Interviewer: The target is a papain-like peptidase C1A domain protein from Hyphomonas, with the sequence: MSCLSCATSTAHGLMAATPEDLSVEYLFYHSVQQMPAANPDEGTTFDATASALLFEGQPAEQIWPYANIQAYGADWNPPAHSAPLHKAHLDSVPSNFDDIAAQFLQGRAVVMGLIITDSFYQCDHSGMLPLLTPDTERAGHAVLGVGSASNGADQFILVRNSWGAGWGMSGHAWLPRAYLELHLIEARMVEQKRTGP

The starting binder is a nanobody, numbered sequentially rather than by an antibody scheme: QVQLQESGGGLVQPGGSLTLSCAASGYTSGLYLIGWFRQAPGKENEGVAAIFISSGFLTYADSVKGRFTISRDNAKDTVYLRMNSLKPEDTAIYYCASVSRNERTGGSDEYWGQGTQVTVSS

In silico complex, binder last:
Amino acid sequence: MSCLSCATSTAHGLMAATPEDLSVEYLFYHSVQQMPAANPDEGTTFDATASALLFEGQPAEQIWPYANIQAYGADWNPPAHSAPLHKAHLDSVPSNFDDIAAQFLQGRAVVMGLIITDSFYQCDHSGMLPLLTPDTERAGHAVLGVGSASNGADQFILVRNSWGAGWGMSGHAWLPRAYLELHLIEARMVEQKRTGP
Amino acid sequence: QVQLQESGGGLVQPGGSLTLSCAASGYTSGLYLIGWFRQAPGKENEGVAAIFISSGFLTYADSVKGRFTISRDNAKDTVYLRMNSLKPEDTAIYYCASVSRNERTGGSDEYWGQGTQVTVSS
Repeated sequence: MSCLSCATSTAHGLMAATPEDLSVEYLFYHSVQQMPAANPDEGTTFDATASALLFEGQPAEQIWPYANIQAYGADWNPPAHSAPLHKAHLDSVPSNFDDIAAQFLQGRAVVMGLIITDSFYQCDHSGMLPLLTPDTERAGHAVLGVGSASNGADQFILVRNSWGAGWGMSGHAWLPRAYLELHLIEARMVEQKRTGP
Repeated sequence: QVQLQESGGGLVQPGGSLTLSCAASGYTSGLYLIGWFRQAPGKENEGVAAIFISSGFLTYADSVKGRFTISRDNAKDTVYLRMNSLKPEDTAIYYCASVSRNERTGGSDEYWGQGTQVTVSS
């Protein structure tokens, strides 16, 4: 699963205002190398991704394009390249609605780790989740928080998913505060790295 | 104010070992990461090893994996870098650095030591 690498790469490109998208596969590869087993089928973590972003960085997407189906065999390695590597921090944000929403007021996106549920898979074209009882937890997943809104008593964070434009509202969903109180497990922001003292 | 003071650098033969220390003082809340970065002549600053404070996750640059070990003494607020099997390409100024979340701005504050020279030469 490379959803964390997708969300992080989008946040990184936005923060750095890069003219091209950044390589998700490069970030995923190096985050996997930070895991004890280095097994891409077992996924990665926020700290492994933060390490990869800080120590290895990312080149432009064209250096190692993301593929819909990836074989993680012996040939799965970064291509030879001399392209610039864009490095950054992936720092913790308090994982609650209000602290995350505060970042949007400053024009910043927030990488959000969730335990997603059946209702998340069933997000409709309005970007709203159906009310399901029970709403069964299925998997860890990462999305990118990009804004917030209110409709009176209800408050939402707008998230950008990595499942294409056919999911939700053009690839986006409105996650209610109550949903996040149950299912949000981590929040991070991509921040500029200094080159030294 | 956070202050970081490196020590333990010096001249060592190829294949030798050296241990660097970083004494930290003046802590800020929100410490996220502490570790080692290095800069060789004519090269960009690069990460060497770091500890992510909340999880205890240790990370290493590929070029030093298996040779270098980072550790932290919580009681002494000291971070160590044990460097084994040193090579001429490890020659650099080694900096201790820390990253804290700035709760006022939501960004990150980086703090850097003055650096300690490590030279690997016969």

How does it sit?

Designer: All the structures and binding changes here are computed, not measured. The binder's CDR2 lies against a helical patch, with Phe52 on the target's Asp47, Ala50 and Ser51, and Phe57 on its Gln34, Asp47 and Ala48. Beside them, the binder's Ser55 and Thr59 form hydrogen bonds. CDR1 and CDR3 reach the target's strand around His89 and Asp91, while CDR3 and the framework meet its tail, from Arg194 to Pro197.

Interviewer: Each trial is compared with the working design, the best so far. Does F52I+L58I+R101V gain or lose affinity?

Designer: It is predicted to lose a great deal. No reliable pose emerges, so there are no new contacts to read. The mutations remove Phe52's ring from the helix, alter Leu58, which only grazes the target's Gln34, and replace Arg101, which bonds to the target's Ser92 backbone. This trial cannot separate their effects.

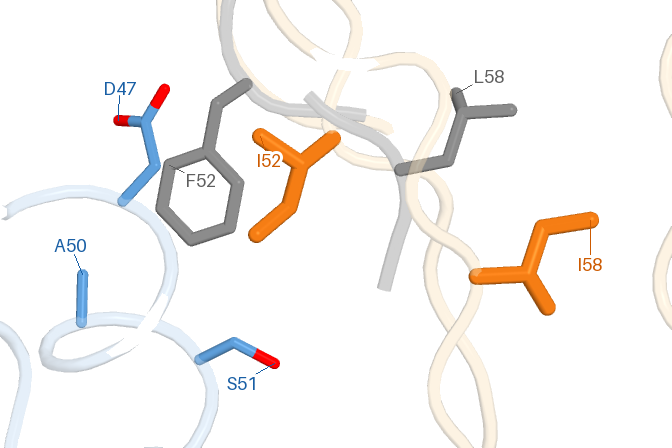
F52I and L58I near the target's Asp47, Ala50 and Ser51, with old side chains gray, new ones orange and target residues blue. Here and below, any dashes link polar atoms that lie close in one sampled model; the discussion ignores those that don't recur across predictions.

Interviewer: Which way does affinity move with F57K?

Designer: Downward, in the prediction. Lysine reaches the target's Gln34 backbone and still meets Asp47, but leaves Ala48, and the binder's Thr59 loses its hydrogen bonds to Gln34 and Ser51. A flexible chain probably supports this patch less well than a flat ring.

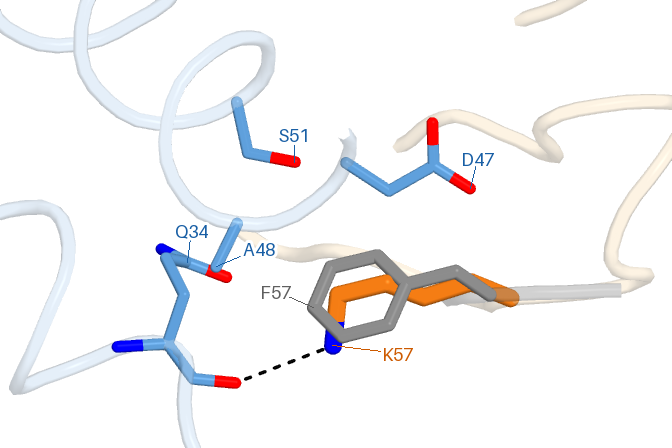
F57K with the target's Gln34, Asp47, Ala48 and Ser51.

Interviewer: How would you characterise S55H+F57K+E110W?

Designer: Unfavourable: predicted binding suffers. The pose shifts, and His55 lacks serine's hydrogen bond to the target's Asp47. Trp110 bonds to the target's Asp91 but gives up glutamate's polar links to His89 and Arg194. Since F57K is a setback alone, the other mutations cannot be judged individually.

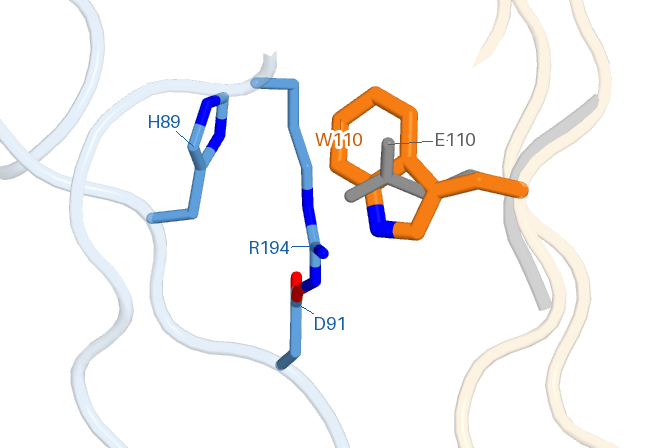
E110W with the target's His89, Asp91 and Arg194, the old binder laid onto the new pose.

Interviewer: Is the effect of S55A positive, negative or null?

Designer: Negative, as modelled. Alanine lacks the hydroxyl that bonds to the target's Asp47 and makes only glancing contact there. That hydrogen bond appears to matter.

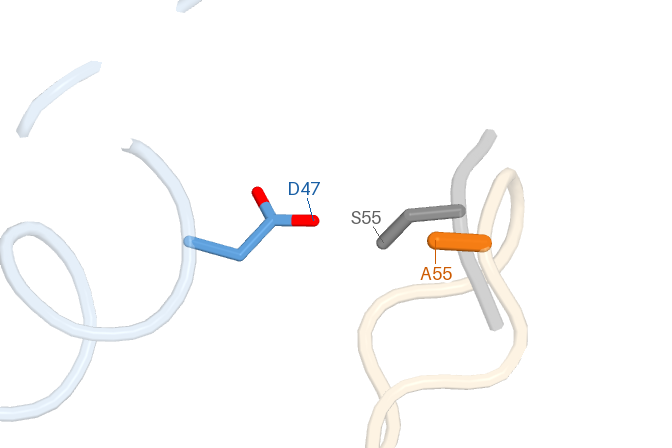
S55A beside the target's Asp47.

Interviewer: Would F52S be preferred over the working design?

Designer: No, the working design is predicted to bind far better. With serine, the binder finds no dependable placement. So small a side chain presumably cannot cover the target's Asp47, Ala50 and Ser51 as the ring does.

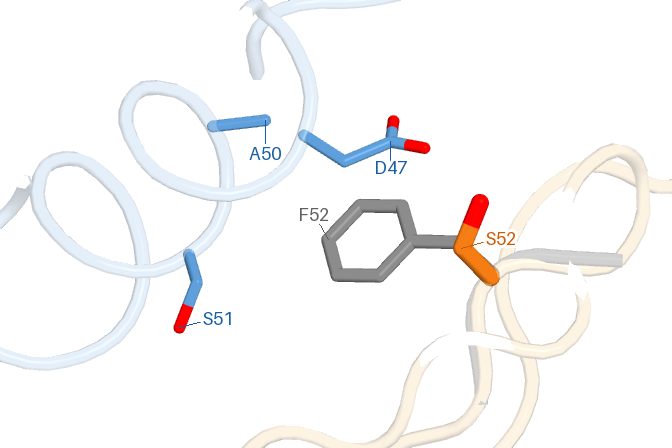
F52S laid onto the earlier pose, with the target's Asp47, Ala50 and Ser51.

Interviewer: Does F52I on its own damage the interface?

Designer: Yes, predicted binding suffers badly. Again no pose can be trusted, so this mutation alone could account for the first trial's result. Isoleucine is hydrophobic but branched, which suggests that shape matters against this helix.

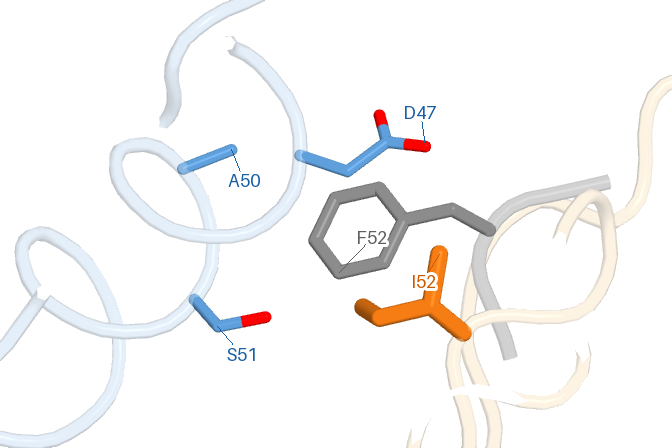
F52I with the target's Asp47, Ala50 and Ser51.

Interviewer: Does G30E+S54R+S108T gain or lose affinity?

Designer: It gains predicted affinity and becomes the working design. The binder's Thr108 rests against the target's Asp91, where serine made a hydrogen bond. Positions 30 and 54 have no lasting target contact before or after. Threonine's extra methyl may improve the fit, but the gain belongs to the set.

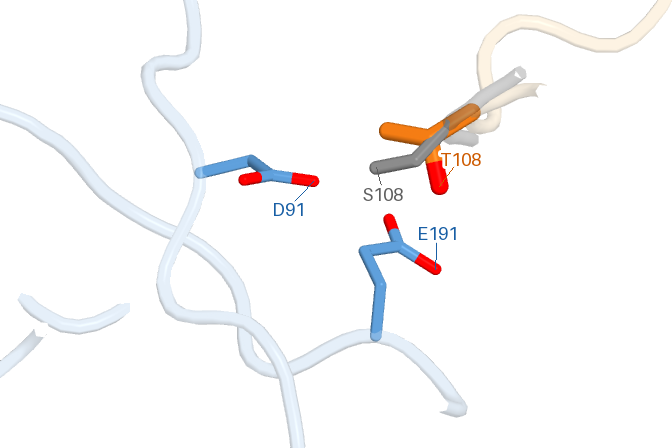
S108T with the target's Asp91 and Glu191.

Interviewer: Where does E110D take affinity?

Designer: Downward, by the computation. Aspartate forms a salt bridge with the target's Arg194, but loses the hydrogen bonds involving that residue's backbone and all contact with His89. The charge is unchanged, so glutamate's extra reach probably lets it span both residues.

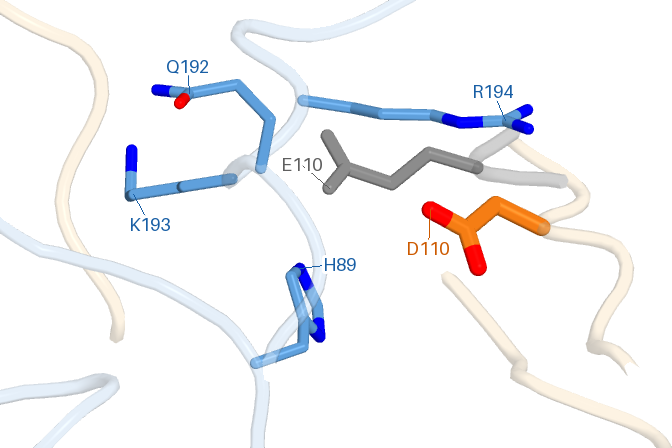
E110D with the target's His89, Gln192, Lys193 and Arg194.

Interviewer: What is the effect of F52K on binding?

Designer: Strongly unfavourable in the model. Lysine might seem a partner for the target's Asp47, yet no credible complex forms. The opposite charge apparently cannot replace the ring's broad contact.

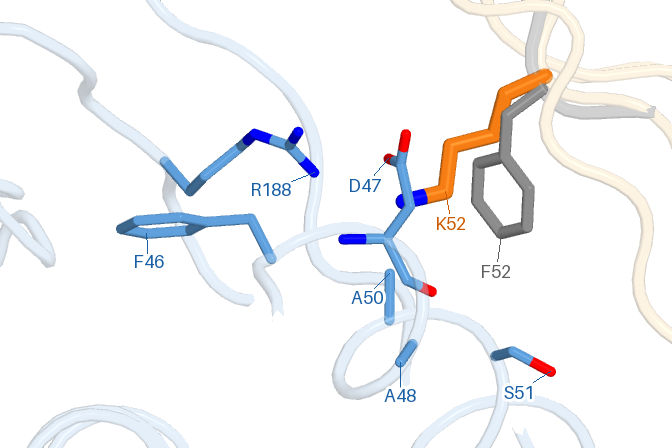
F52K laid onto the earlier pose, with target residues including Asp47, Ala50 and Ser51.

Interviewer: Is G107R positive, negative or null?

Designer: Positive for predicted affinity, and it is carried forward. Glycine only brushes the target's Glu191, whereas arginine forms a salt bridge with it, which seems to outweigh the like charge of the target's nearby Arg108. The binder's Thr108 also gains a hydrogen bond to the target's Asp91, and its Leu33 meets the target's Leu54.

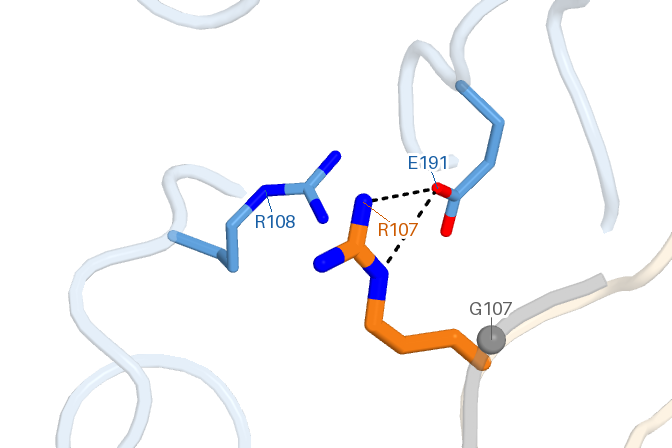
G107R with the target's Arg108 and Glu191.

Interviewer: Would F52L be preferred for engaging the target?

Designer: No, the working design is expected to bind much better. Leucine comes near phenylalanine in size and greasiness, yet yields no convincing pose. The flat face may be what the target's helix needs.

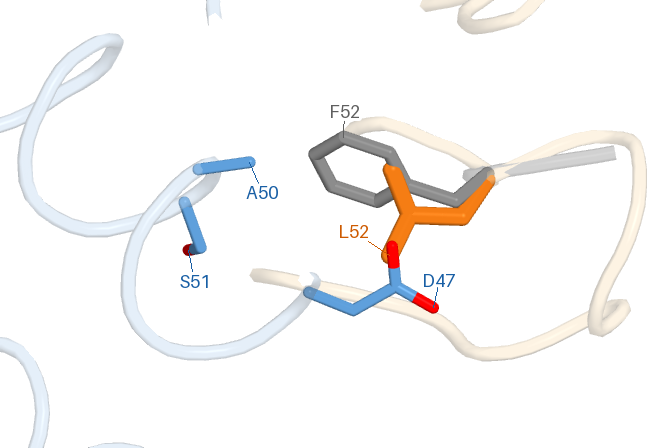
F52L laid onto the earlier pose, with the target's Asp47, Ala50 and Ser51.

Interviewer: Can you tell me whether F52Y+E110P+Y111F harms the interface?

Designer: Yes, severely, according to the prediction. The binder's placement becomes uncertain. Tyrosine adds a hydroxyl to the ring at 52, proline removes Glu110's carboxylate and backbone NH, and Tyr111 had only a faint contact with the target's Arg194. No single mutation can be blamed.

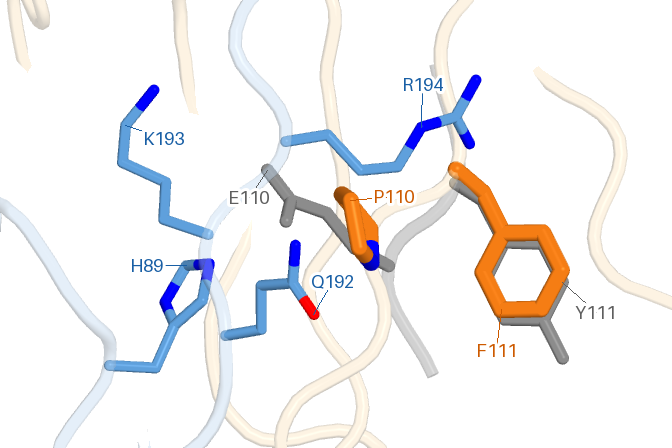
E110P and Y111F laid onto the earlier pose, with the target's His89, Gln192, Lys193 and Arg194.

Interviewer: Is affinity gained or lost with Y32N+F52V+G106S?

Designer: Lost, in the model. Asn32 drops tyrosine's contacts with the target's Asp91 and Ser92, Val52 keeps only Asp47, and Ser106 skims the surface. The binder's Thr59 also loses its bond to the target's Gln34. A pose does survive without Phe52 here, and the contacts don't explain why.

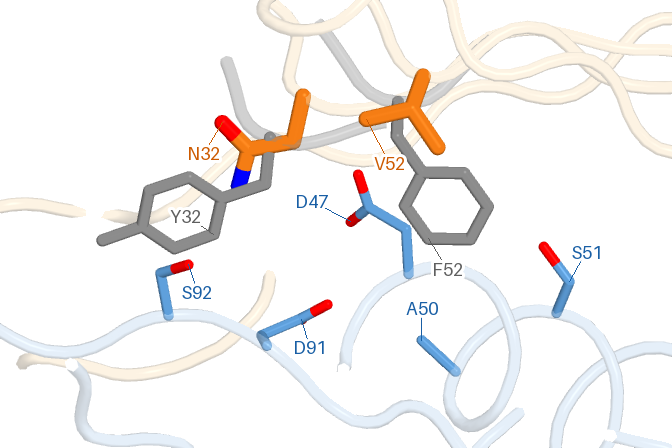
F52V and Y32N with the target's Asp47, Ala50, Ser51, Asp91 and Ser92.

Interviewer: In which direction does Y32L move affinity?

Designer: Upward, as predicted, so it joins the working design. Leucine gives up tyrosine's contact with the target's Asp91 and its bond to the Ser92 backbone, and Leu33 leaves the target's Leu54. However, the binder's Arg101 now bonds to that Ser92 backbone, and its Trp112 gains contact with the target's Thr195. The benefit may be indirect, with leucine letting CDR3 settle.

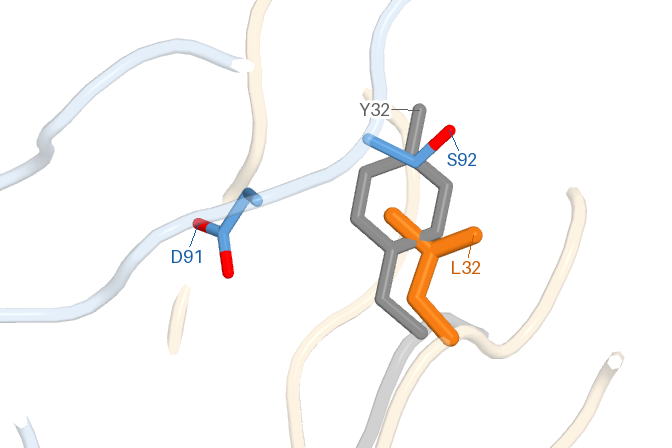
Y32L with the target's Asp91 and Ser92.

Interviewer: How would you describe the effect of F57Y?

Designer: Very unfavourable: computed binding drops sharply. The only addition is a hydroxyl, yet no well-defined pose remains. Perhaps the ring sits too snugly among the target's Gln34, Asp47 and Ala48 to accept a polar tip.

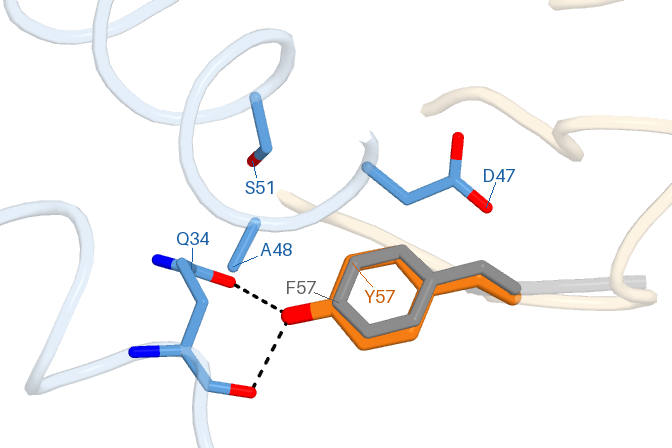
F57Y with the target's Gln34, Asp47, Ala48 and Ser51.

Interviewer: Is G106S alone positive, negative or null?

Designer: Null in the prediction, so glycine stays. Either residue makes only light contact near the target's Gln103. This suggests that G106S was not behind the loss when combined with Y32N and F52V.

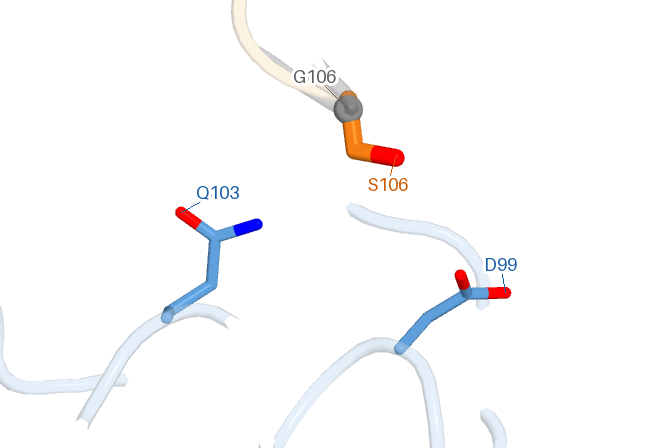
G106S with the target's Asp99 and Gln103.

Interviewer: Would R54A be preferred over the working design?

Designer: No, predicted binding is about equal, and arginine stays. Arg54 merely grazes the target's Ser92, and alanine makes no lasting contact, while the binder's Arg101 gains a hydrogen bond to Ser92. Arginine seems dispensable at 54 in this design.

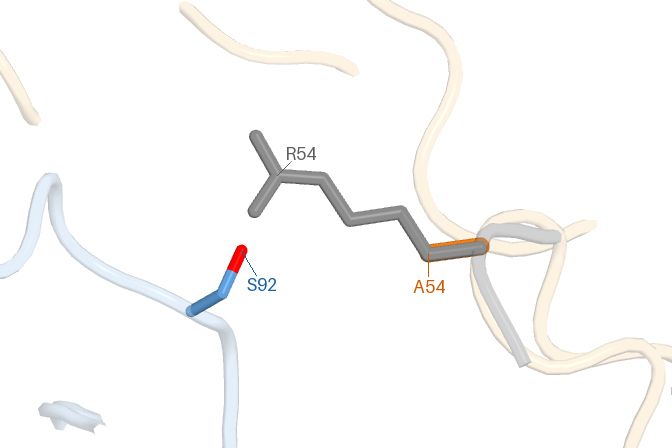
R54A near the target's Ser92.

Interviewer: Which design comes out best overall?

Designer: The one carrying G30E+Y32L+S54R+G107R+S108T. It is predicted to bind far better than the start, with a confidently modelled interface. Its sequence is: QVQLQESGGGLVQPGGSLTLSCAASGYTSELLLIGWFRQAPGKENEGVAAIFIRSGFLTYADSVKGRFTISRDNAKDTVYLRMNSLKPEDTAIYYCASVSRNERTGRTDEYWGQGTQVTVSS

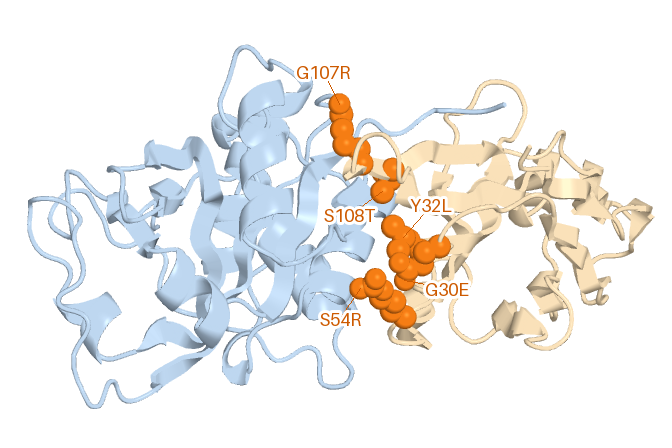
The final complex, with the target pale blue, the binder pale orange and the side chains that differ from the start as orange spheres.

Interviewer: What does this target want from a binder?

Designer: On the target's helical patch, the predictions favor phenylalanine at binder positions 52 and 57, with Ser55 bonding to the target's Asp47 and Thr59 to its Gln34 and Ser51. In CDR3, they favor a glutamate at 110 that spans the target's His89 and Arg194, and an arginine at 107 paired with its Glu191. Thr108 sits against the target's Asp91, though it was never tested alone. Leucine is favored over tyrosine at binder position 32, and positions 54 and 106 tolerate the swaps tried. The framework's Phe37 and Trp112, both untested, cover the target's Leu54 and Phe55 and its tail, respectively.

The predictions argue against small, branched or charged replacements for Phe52, lysine or tyrosine at 57, removing Ser55's hydroxyl, and shortening Glu110. At these positions, even a conservative swap is expected to weaken binding.